Scientist: The target is a HEPN domain-containing protein from Pseudomonadota.

Its sequence is: MEEDEYRSAYRTINERRCVFEKAITHRHAECARMARFLLAEREGVGCHSAAGCQRCTRFLEALRRNARFTLGLIATDGPLPHNKEIRIQVGGLRGLSTLSDETGESGKVADIDGLLARAEARWGSLEKLPYGDIVKDIARFKPRRWRKR

The starting minibinder is: SEEEKARLAREISKEFFDAALEISKGNKKVYIELLKATKKATRALDNNKEKEFREIVKELRKELIESAGLSKKEADKKLKKLKELAKKFFALH

Co-folded model of the target and the binder:
């Protein structure tokens, strides 16, 4: 299947895409609101909650802004390289999990929606999180599956 | 095992997608409908909902006959592999 054809199909059937889908498809996170499916052998992840999706989007955007210099992305307007996007998503979620004292077995984040809801309640807004600490986890994260390939 | 279930699910998703391309033959409305069925079917696999999955395959068979013009026999032949894979999938616990 051609990549353009796949991407067009994916957008058509996954109207509310999970913005942390890379973390989920690489088995570093799960979410109470996730809607996993397959299209042409590739895993896709949607979201059952519009409000949850908006919250996740705000958090991911904040992660990208705060990690920009650390990951050398200052001049990038398009999609991030795959390896850097995984680091932001996984390292960001793990960093928040650590700050929230919710570190799971092997560092896996058990429920993204719950984690963000609790963090929002604790810090008042996701914009007020200590991103300086979270960015350190993004910078330090090295995907094991990435190396095994 | 979970690995075998994942492999079967990927093969089933490929069979659905290939069928969607062949059935639609440039008809965008039919194509979109079949892609939505593929998404629903693979979610039914993930949730271990065999009855729901079988209903979705019934609708796919109907589209093969009504939209793509296949005979009942031709539609059943085209779906044979998909049904065999699904049987194996749901036999795993």
């Amino acid at each position: 299947m051609e990549e353009d054809e796949y991407r067009s199909a994916y957008r058509t059937i996954n109207e509310r895409r999970c913005v942390f889908e890379k973390a989920i498809t690489h088995r570093h996170a799960e979410c109470a609101r996730m809607a996993r499916f397959l299209l042409a052998e590739r895993e896709g992840v949607g979201c059952h909650s519009a409000a949850g999706c908006q919250r996740c989007t705000r958090f991911l955007e904040a992660l990208r802004r705060n990690a920009r210099f650390t990951l050398g992305l200052i001049a990038t307007d398009g999609p991030l390289p795959h390896n850097k996007e995984i680091r932001i998503q996984v390292g960001g979620l793990r960093g928040l999990s650590t700050l929230s004292d919710e570190t799971g077995e092997s560092g896996k984040v058990a429920d993204i929606d719950g984690l963000l809801a609790r963090a929002e309640a604790r810090w008042g807004s996701l914009e007020k999180l200590p991103y300086g600490d979270i960015v350190k986890d993004i910078a330090r994260f090295k995907p094991r599956r990435w190396r095994k390939r | 095992s979970e690995e075998e279930k994942a492999r079967l699910a990927r093969e089933i998703s490929k069979e659905f997608f290939d069928a969607a391309l062949e059935i639609s033959k440039g008809n965008k409305k039919v194509y979109i409908e079949l892609l939505k069925a593929t998404k629903k079917a693979t979610r039914a696999l993930d949730n271990n909902k065999e009855k729901e999955f079988r209903e979705i395959v019934k609708e796919l068979r109907k589209e093969l006959i009504e939209s793509a013009g296949l005979s009942k026999k031709e539609a059943d032949k085209k779906l044979k592999k998909l049904k065999e894979l699904a049987k194996k999938f749901f036999a795993l616990h």

Colleague: All structures and binding changes here are computed predictions, not experimental observations.

Scientist: Would A9I, in the binder's first helix, make it bind less well than the starting design?

Colleague: Yes, it is predicted to bind far less well. Binder A9 only grazes target L38, and with isoleucine there is no reliable bound arrangement. The spot may be too tight for a larger, branched side chain. The starting design remains the incumbent.

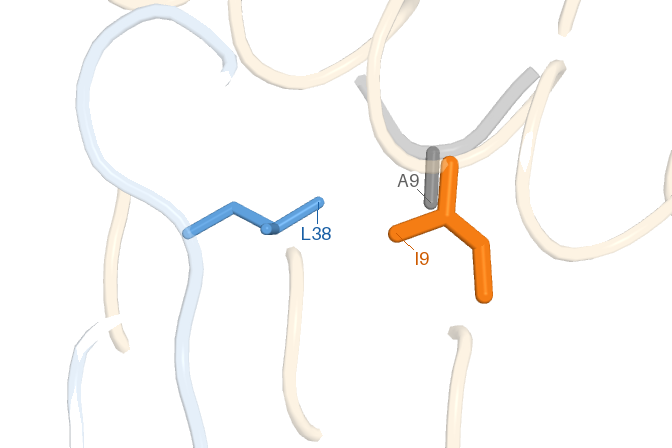
Binder substitution A9I beside target L38, with the old side chain gray, the new one orange and target residues blue. Here and below, any dashes link polar atoms that lie close in one sampled model; the text follows the consensus of the predictions, so the two can differ.

Scientist: Compared with the incumbent, does E11Q in the same helix improve binding?

Colleague: Yes, predicted binding improves, and Q11 is carried forward. The substitution removes a negative charge while keeping a similar shape. Neither side chain makes lasting contact with the target, so the contacts don't explain the gain.

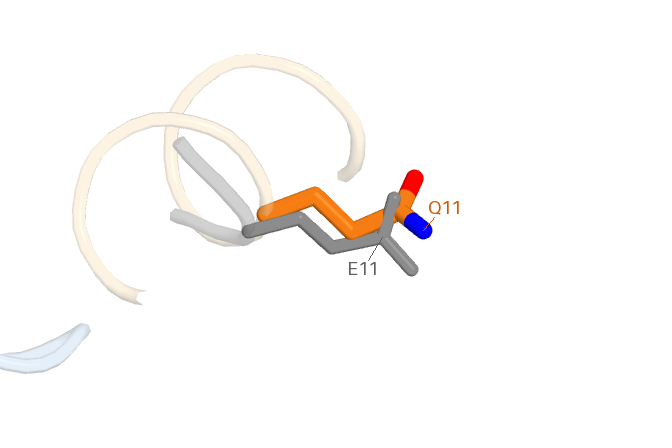
Binder substitution E11Q, with no target residue near enough to draw.

Scientist: Would F17A in the first helix, together with I32M in the second, compromise the binder's hold?

Colleague: Yes, the predicted hold is far weaker, so both are dropped. Binder F17 rests against target M1, L39 and A40, and binder I32 against target T12. The variant cannot be placed with confidence. Losing the large aromatic ring is a plausible cause, but this round doesn't separate the substitutions.

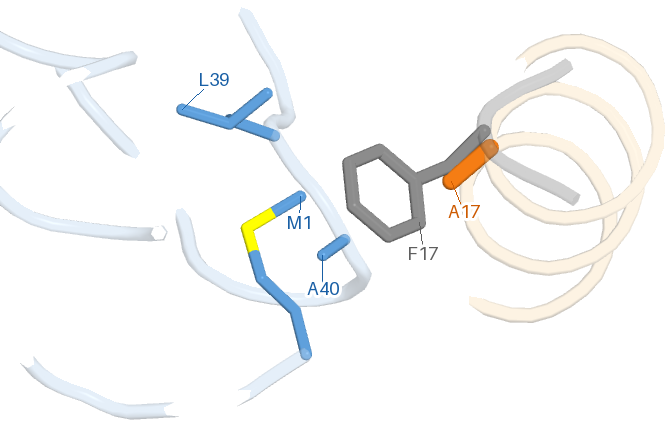
Binder substitution F17A with target M1, L39 and A40.

Scientist: Would the K36Y variant, altered in the second helix, bind less well than the incumbent?

Colleague: No, it is predicted to bind better. Binder K36 only brushes target I13. Tyrosine packs against that residue and hydrogen-bonds to target E15 and the backbone of target T12. A ring tipped with a hydroxyl seems to suit this nonpolar patch with polar groups alongside. Y36 joins the incumbent.

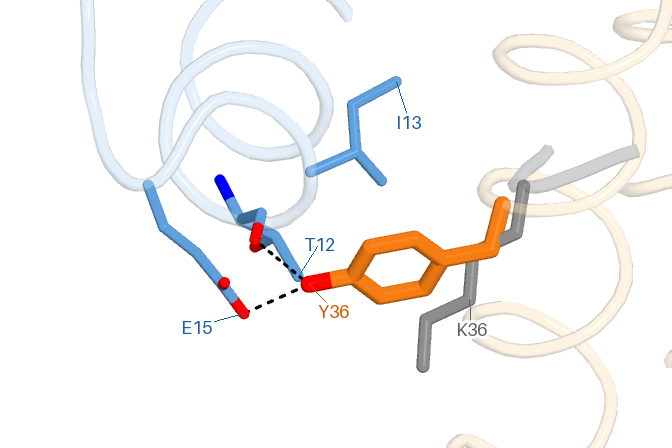
Binder substitution K36Y with target T12, I13 and E15.

Scientist: Does K39R, a turn further along that helix, improve on the incumbent's binding?

Colleague: No, predicted binding declines, so lysine stays. Both side chains lie against target I13 and F37 and hydrogen-bond to the I13 backbone. With the charge and partners unchanged, the contacts offer no reason for the loss.

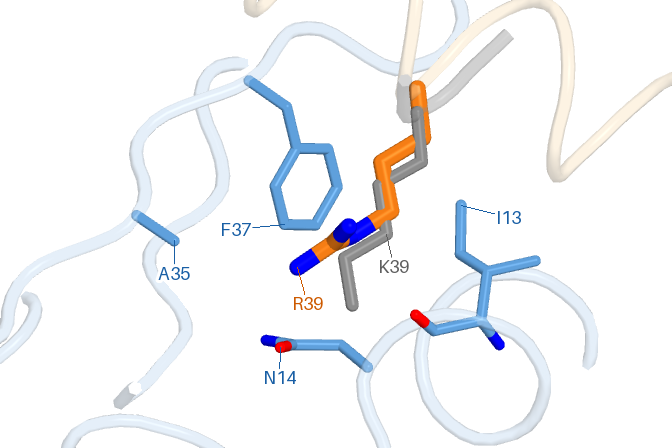
Binder substitution K39R with target I13, N14, A35 and F37.

Scientist: Is R43Y, also in the second helix, likely to loosen the hold?

Colleague: Unlikely; the modelled hold stays about the same. Binder R43 packs against target A35 and F37 and hydrogen-bonds to target H48. Tyrosine keeps the A35 contact and a bond to H48, but leans on H48 in place of F37. That looks like an even trade, and the incumbent keeps R43.

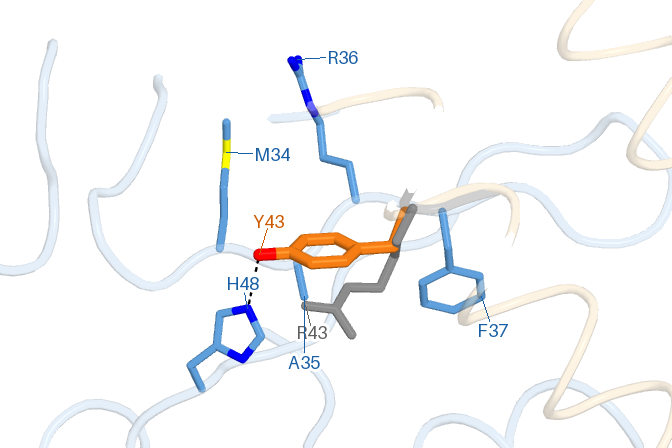
Binder substitution R43Y with target A35, F37, H48 and their neighbors.

Scientist: Would pairing K39R with T42V, both in the second helix, give weaker binding than the incumbent's?

Colleague: Yes, far weaker in the prediction, and neither is kept. Binder T42 sits against target F37 and L38 and hydrogen-bonds to the L38 backbone, whereas the variant has no dependable placement. Valine is about threonine's size but lacks its hydroxyl. Since K39R alone costs less, losing that hydrogen bond probably adds to the damage.

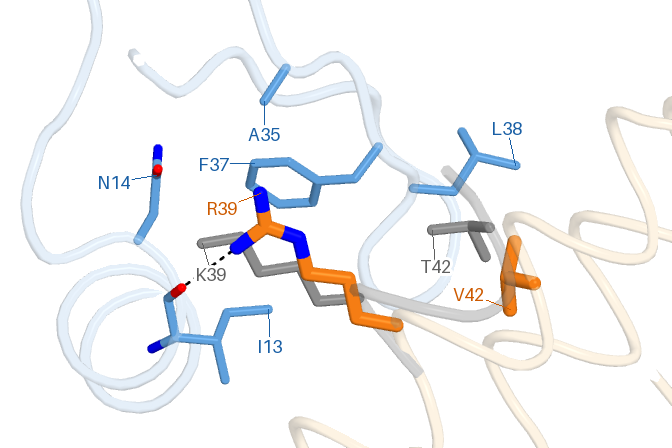
Binder substitutions K39R and T42V with target I13, F37, L38 and their neighbors.

Scientist: Back in the first helix, does the K14E version bind better than the incumbent?

Colleague: No, computed binding falls sharply, so K14 stays. That binder lysine lies against target E41, and the variant yields no trustworthy complex. Reversing the charge would put glutamate beside glutamate, so repulsion is a reasonable inference.

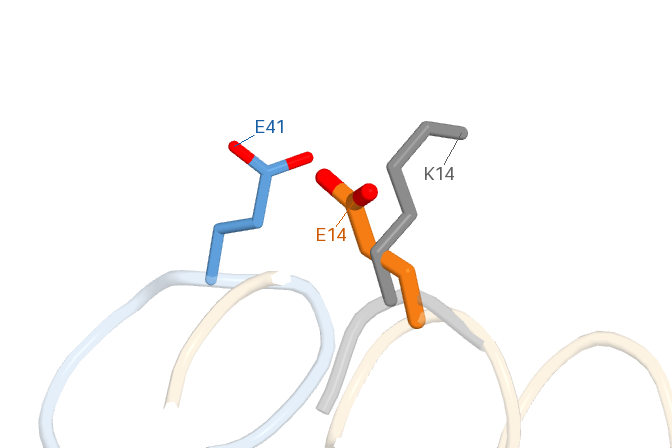
Binder substitution K14E near target E41, with the variant laid onto the earlier design's pose.

Scientist: Would A9K, in the same helix, compromise the hold on the target?

Colleague: Yes, it is predicted to do so severely. Alanine's light touch on target L38 again gives way to a binder that cannot be reliably positioned. Branched, nonpolar isoleucine and flexible, charged lysine fare alike, which suggests that size is the problem. The binder keeps A9.

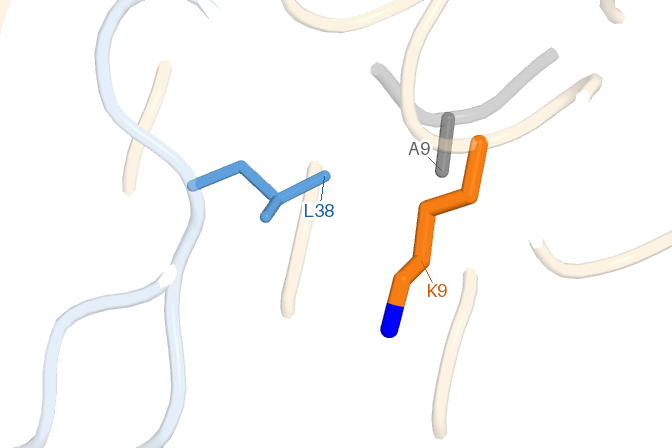
Binder substitution A9K beside target L38.

Scientist: Would S24K, at the far end of the first helix, leave binding weaker than the incumbent's?

Colleague: No, binding is expected to strengthen, and K24 is adopted. Binder S24 has no stable target partner, while the longer, positive lysine forms a salt bridge with target E5, the likeliest source of the gain. Binder F17 also meets E5 now, and binder R10 bonds to the target E41 backbone, though it nears the like charge of target R27. Binder T42 and R43 give up some packing.

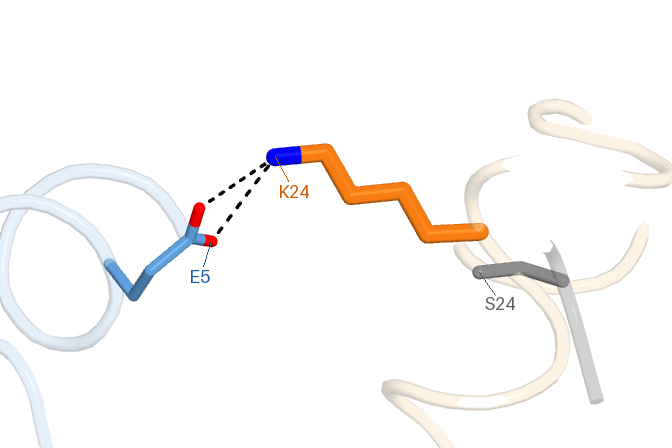
Binder substitution S24K with target E5.

Scientist: Do I32P and L35V together, in the second helix, improve binding over the incumbent?

Colleague: No, predicted binding declines steeply, and both are discarded. Binder I32 covers target T12, and binder L35 nestles against target A9 and I13. No convincing complex emerges for the variant. Proline can disrupt a helix, and valine has less reach than leucine, so either or both could be responsible.

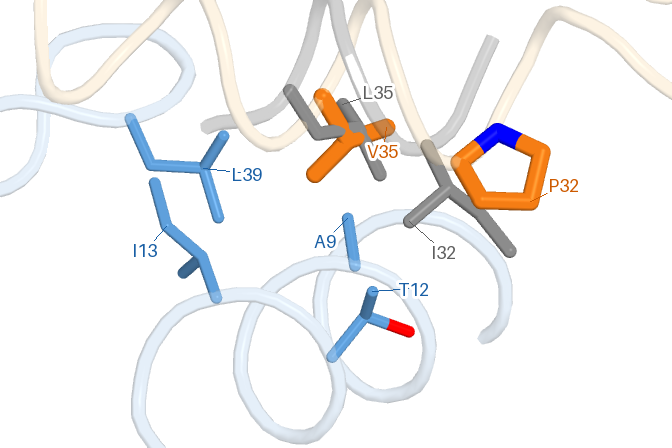
Binder substitutions L35V and I32P with target A9, T12, I13 and L39.

Scientist: Would K14R in the first helix, with D46E in the second, weaken the grip?

Colleague: Probably not; the computed grip is about the same. Binder R14 keeps lysine's packing with target E41, adds a salt bridge to it, reaches target M1 and A40, and bonds to the A40 backbone. Meanwhile, binder D46's salt bridge to target R36 disappears with the longer glutamate. Gain and loss may cancel, though neither is tested alone. The incumbent stands.

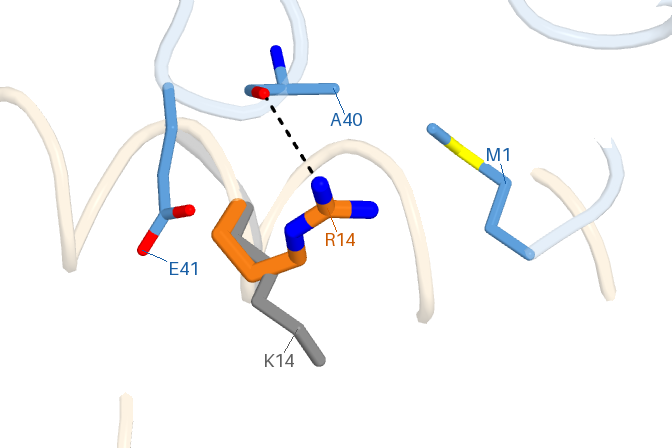
Binder substitution K14R with target M1, A40 and E41.

Scientist: Would a variant with A6E in the first helix and K39Y in the second bind less well than the incumbent?

Colleague: No, it is predicted to bind better, and both are carried forward. Binder A6 has no consistent contact, but glutamate forms a salt bridge with target R36. Binder Y39 preserves lysine's packing with target I13 and F37 and its bond to the I13 backbone, and extends to target A35. Binder T38 also settles against target F37. Charge pairing and broader packing could both help, but this round can't divide the credit.

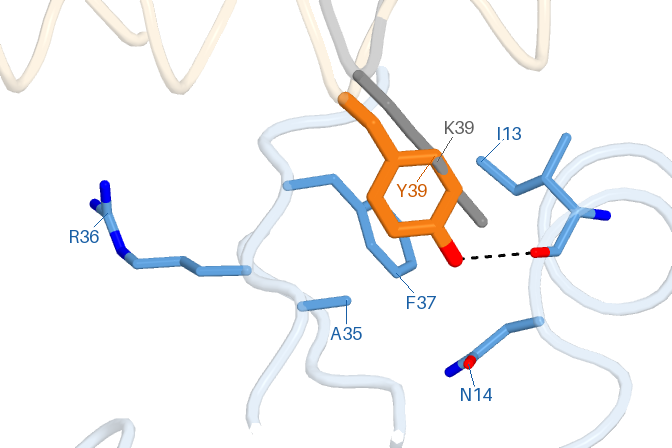
Binder substitution K39Y with target I13, A35, F37 and their neighbors.

Scientist: Against that incumbent, does T42W with D46Y, both in the second helix, improve binding?

Colleague: No, modelled binding declines, so neither is adopted. Binder W42 keeps threonine's packing with target R36 and F37 and spreads to target L38 and E43, but loses the bond to the L38 backbone. Binder Y46 only skims target E30 and R36, giving up aspartate's salt bridge to R36.

Elsewhere, binder Y39 gains contact with target R36, but binder R10 loses a salt bridge to target E43, and binder T38 lets go of target F37 and the L38 backbone. The added bulk apparently doesn't repay the lost polar bonds.

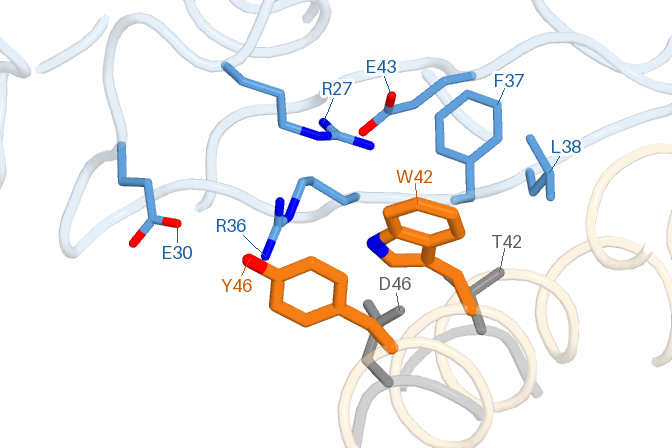
Binder substitutions T42W and D46Y with target E30, R36, F37, L38 and E43.

Scientist: Is E6L, early in the first helix, likely to compromise the hold?

Colleague: Yes, the predicted hold is much weaker, so E6 stays. Leucine cannot replace the salt bridge to target R36 and finds no steady partner. Binder R10 and T38 also lose the same contacts as in the previous round. Because this substitution comes alone, it suggests that the glutamate matters in its own right.

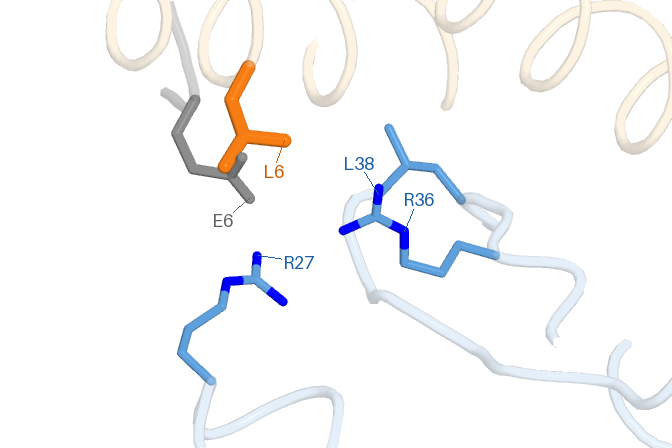
Binder substitution E6L with target R27, R36 and L38.

Scientist: Would L35K, in the second helix, make the design bind less well than the incumbent?

Colleague: Yes, far less well by prediction, and L35 is retained. Lysine loses leucine's packing with target A9 and I13, and the binder shifts position. Binder K24, I32 and T38 part from target E5, T12 and F37, respectively. That nonpolar patch probably cannot accommodate a charge.

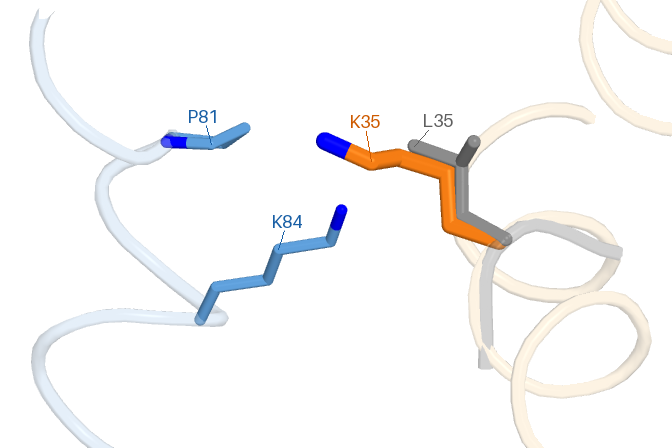
Binder substitution L35K with target P81 and K84, with the old binder laid onto the new pose.

Scientist: Does Y36Q, at the neighboring position, improve binding relative to the incumbent?

Colleague: No, predicted binding declines, so Y36 stays. Glutamine makes only glancing contact with target I13 and lacks tyrosine's bond to the target T12 backbone. Binder L35, T42 and R43 gain some packing, while binder F17 and T38 lose some and binder R10 loses its bridge to target E43. With both lysine and glutamine trailing tyrosine, the ring probably supplies packing and positions the hydroxyl.

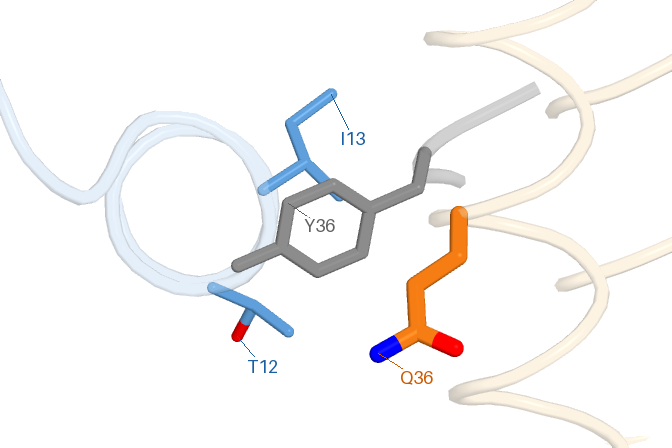
Binder substitution Y36Q with target T12 and I13.

Scientist: Which design ranks best overall?

Colleague: The one carrying A6E, E11Q, S24K, K36Y and K39Y. It is predicted to bind far better than the start, with a confidently modelled interface.

Its sequence is: SEEEKERLARQISKEFFDAALEIKKGNKKVYIELLYATYKATRALDNNKEKEFREIVKELRKELIESAGLSKKEADKKLKKLKELAKKFFALH

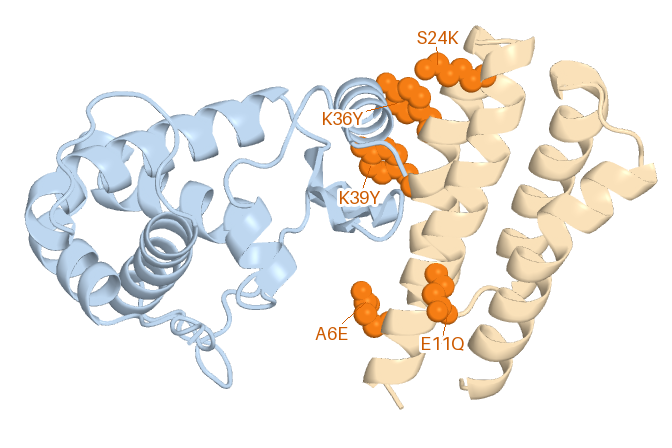
The final complex, with the target pale blue, the binder pale orange and side chains that differ from the start as orange spheres.

Scientist: What does this target want from a binder?

Colleague: The predictions favor nonpolar packing from both helices. Binder F17 lies against target A9, L39 and A40, while binder I32 and L35 cover target A9, T12 and I13. Tyrosine at binder position 36 combines packing with a backbone hydrogen bond. Binder Y39 does likewise, though its own benefit isn't isolated. Small hydroxyl side chains also reach the target's backbone: binder S13 at target E41, and binder T38 and T42 at target L38.

Around that packing, the predictions favor complementary charges: binder E6 and D46 for target R36, binder K24 for target E5, binder R10 for target E43, and a positive residue at binder position 14 beside target E41. Binder Q11 is preferred to glutamate for reasons the contacts don't reveal.

On the binder, they argue against bulk at position 9, an acid at 14, lysine at 35, arginine at 39, and giving up E6 or Y36. Evidence from paired substitutions also cautions against shrinking F17, putting proline at 32, or removing the hydroxyl of T42.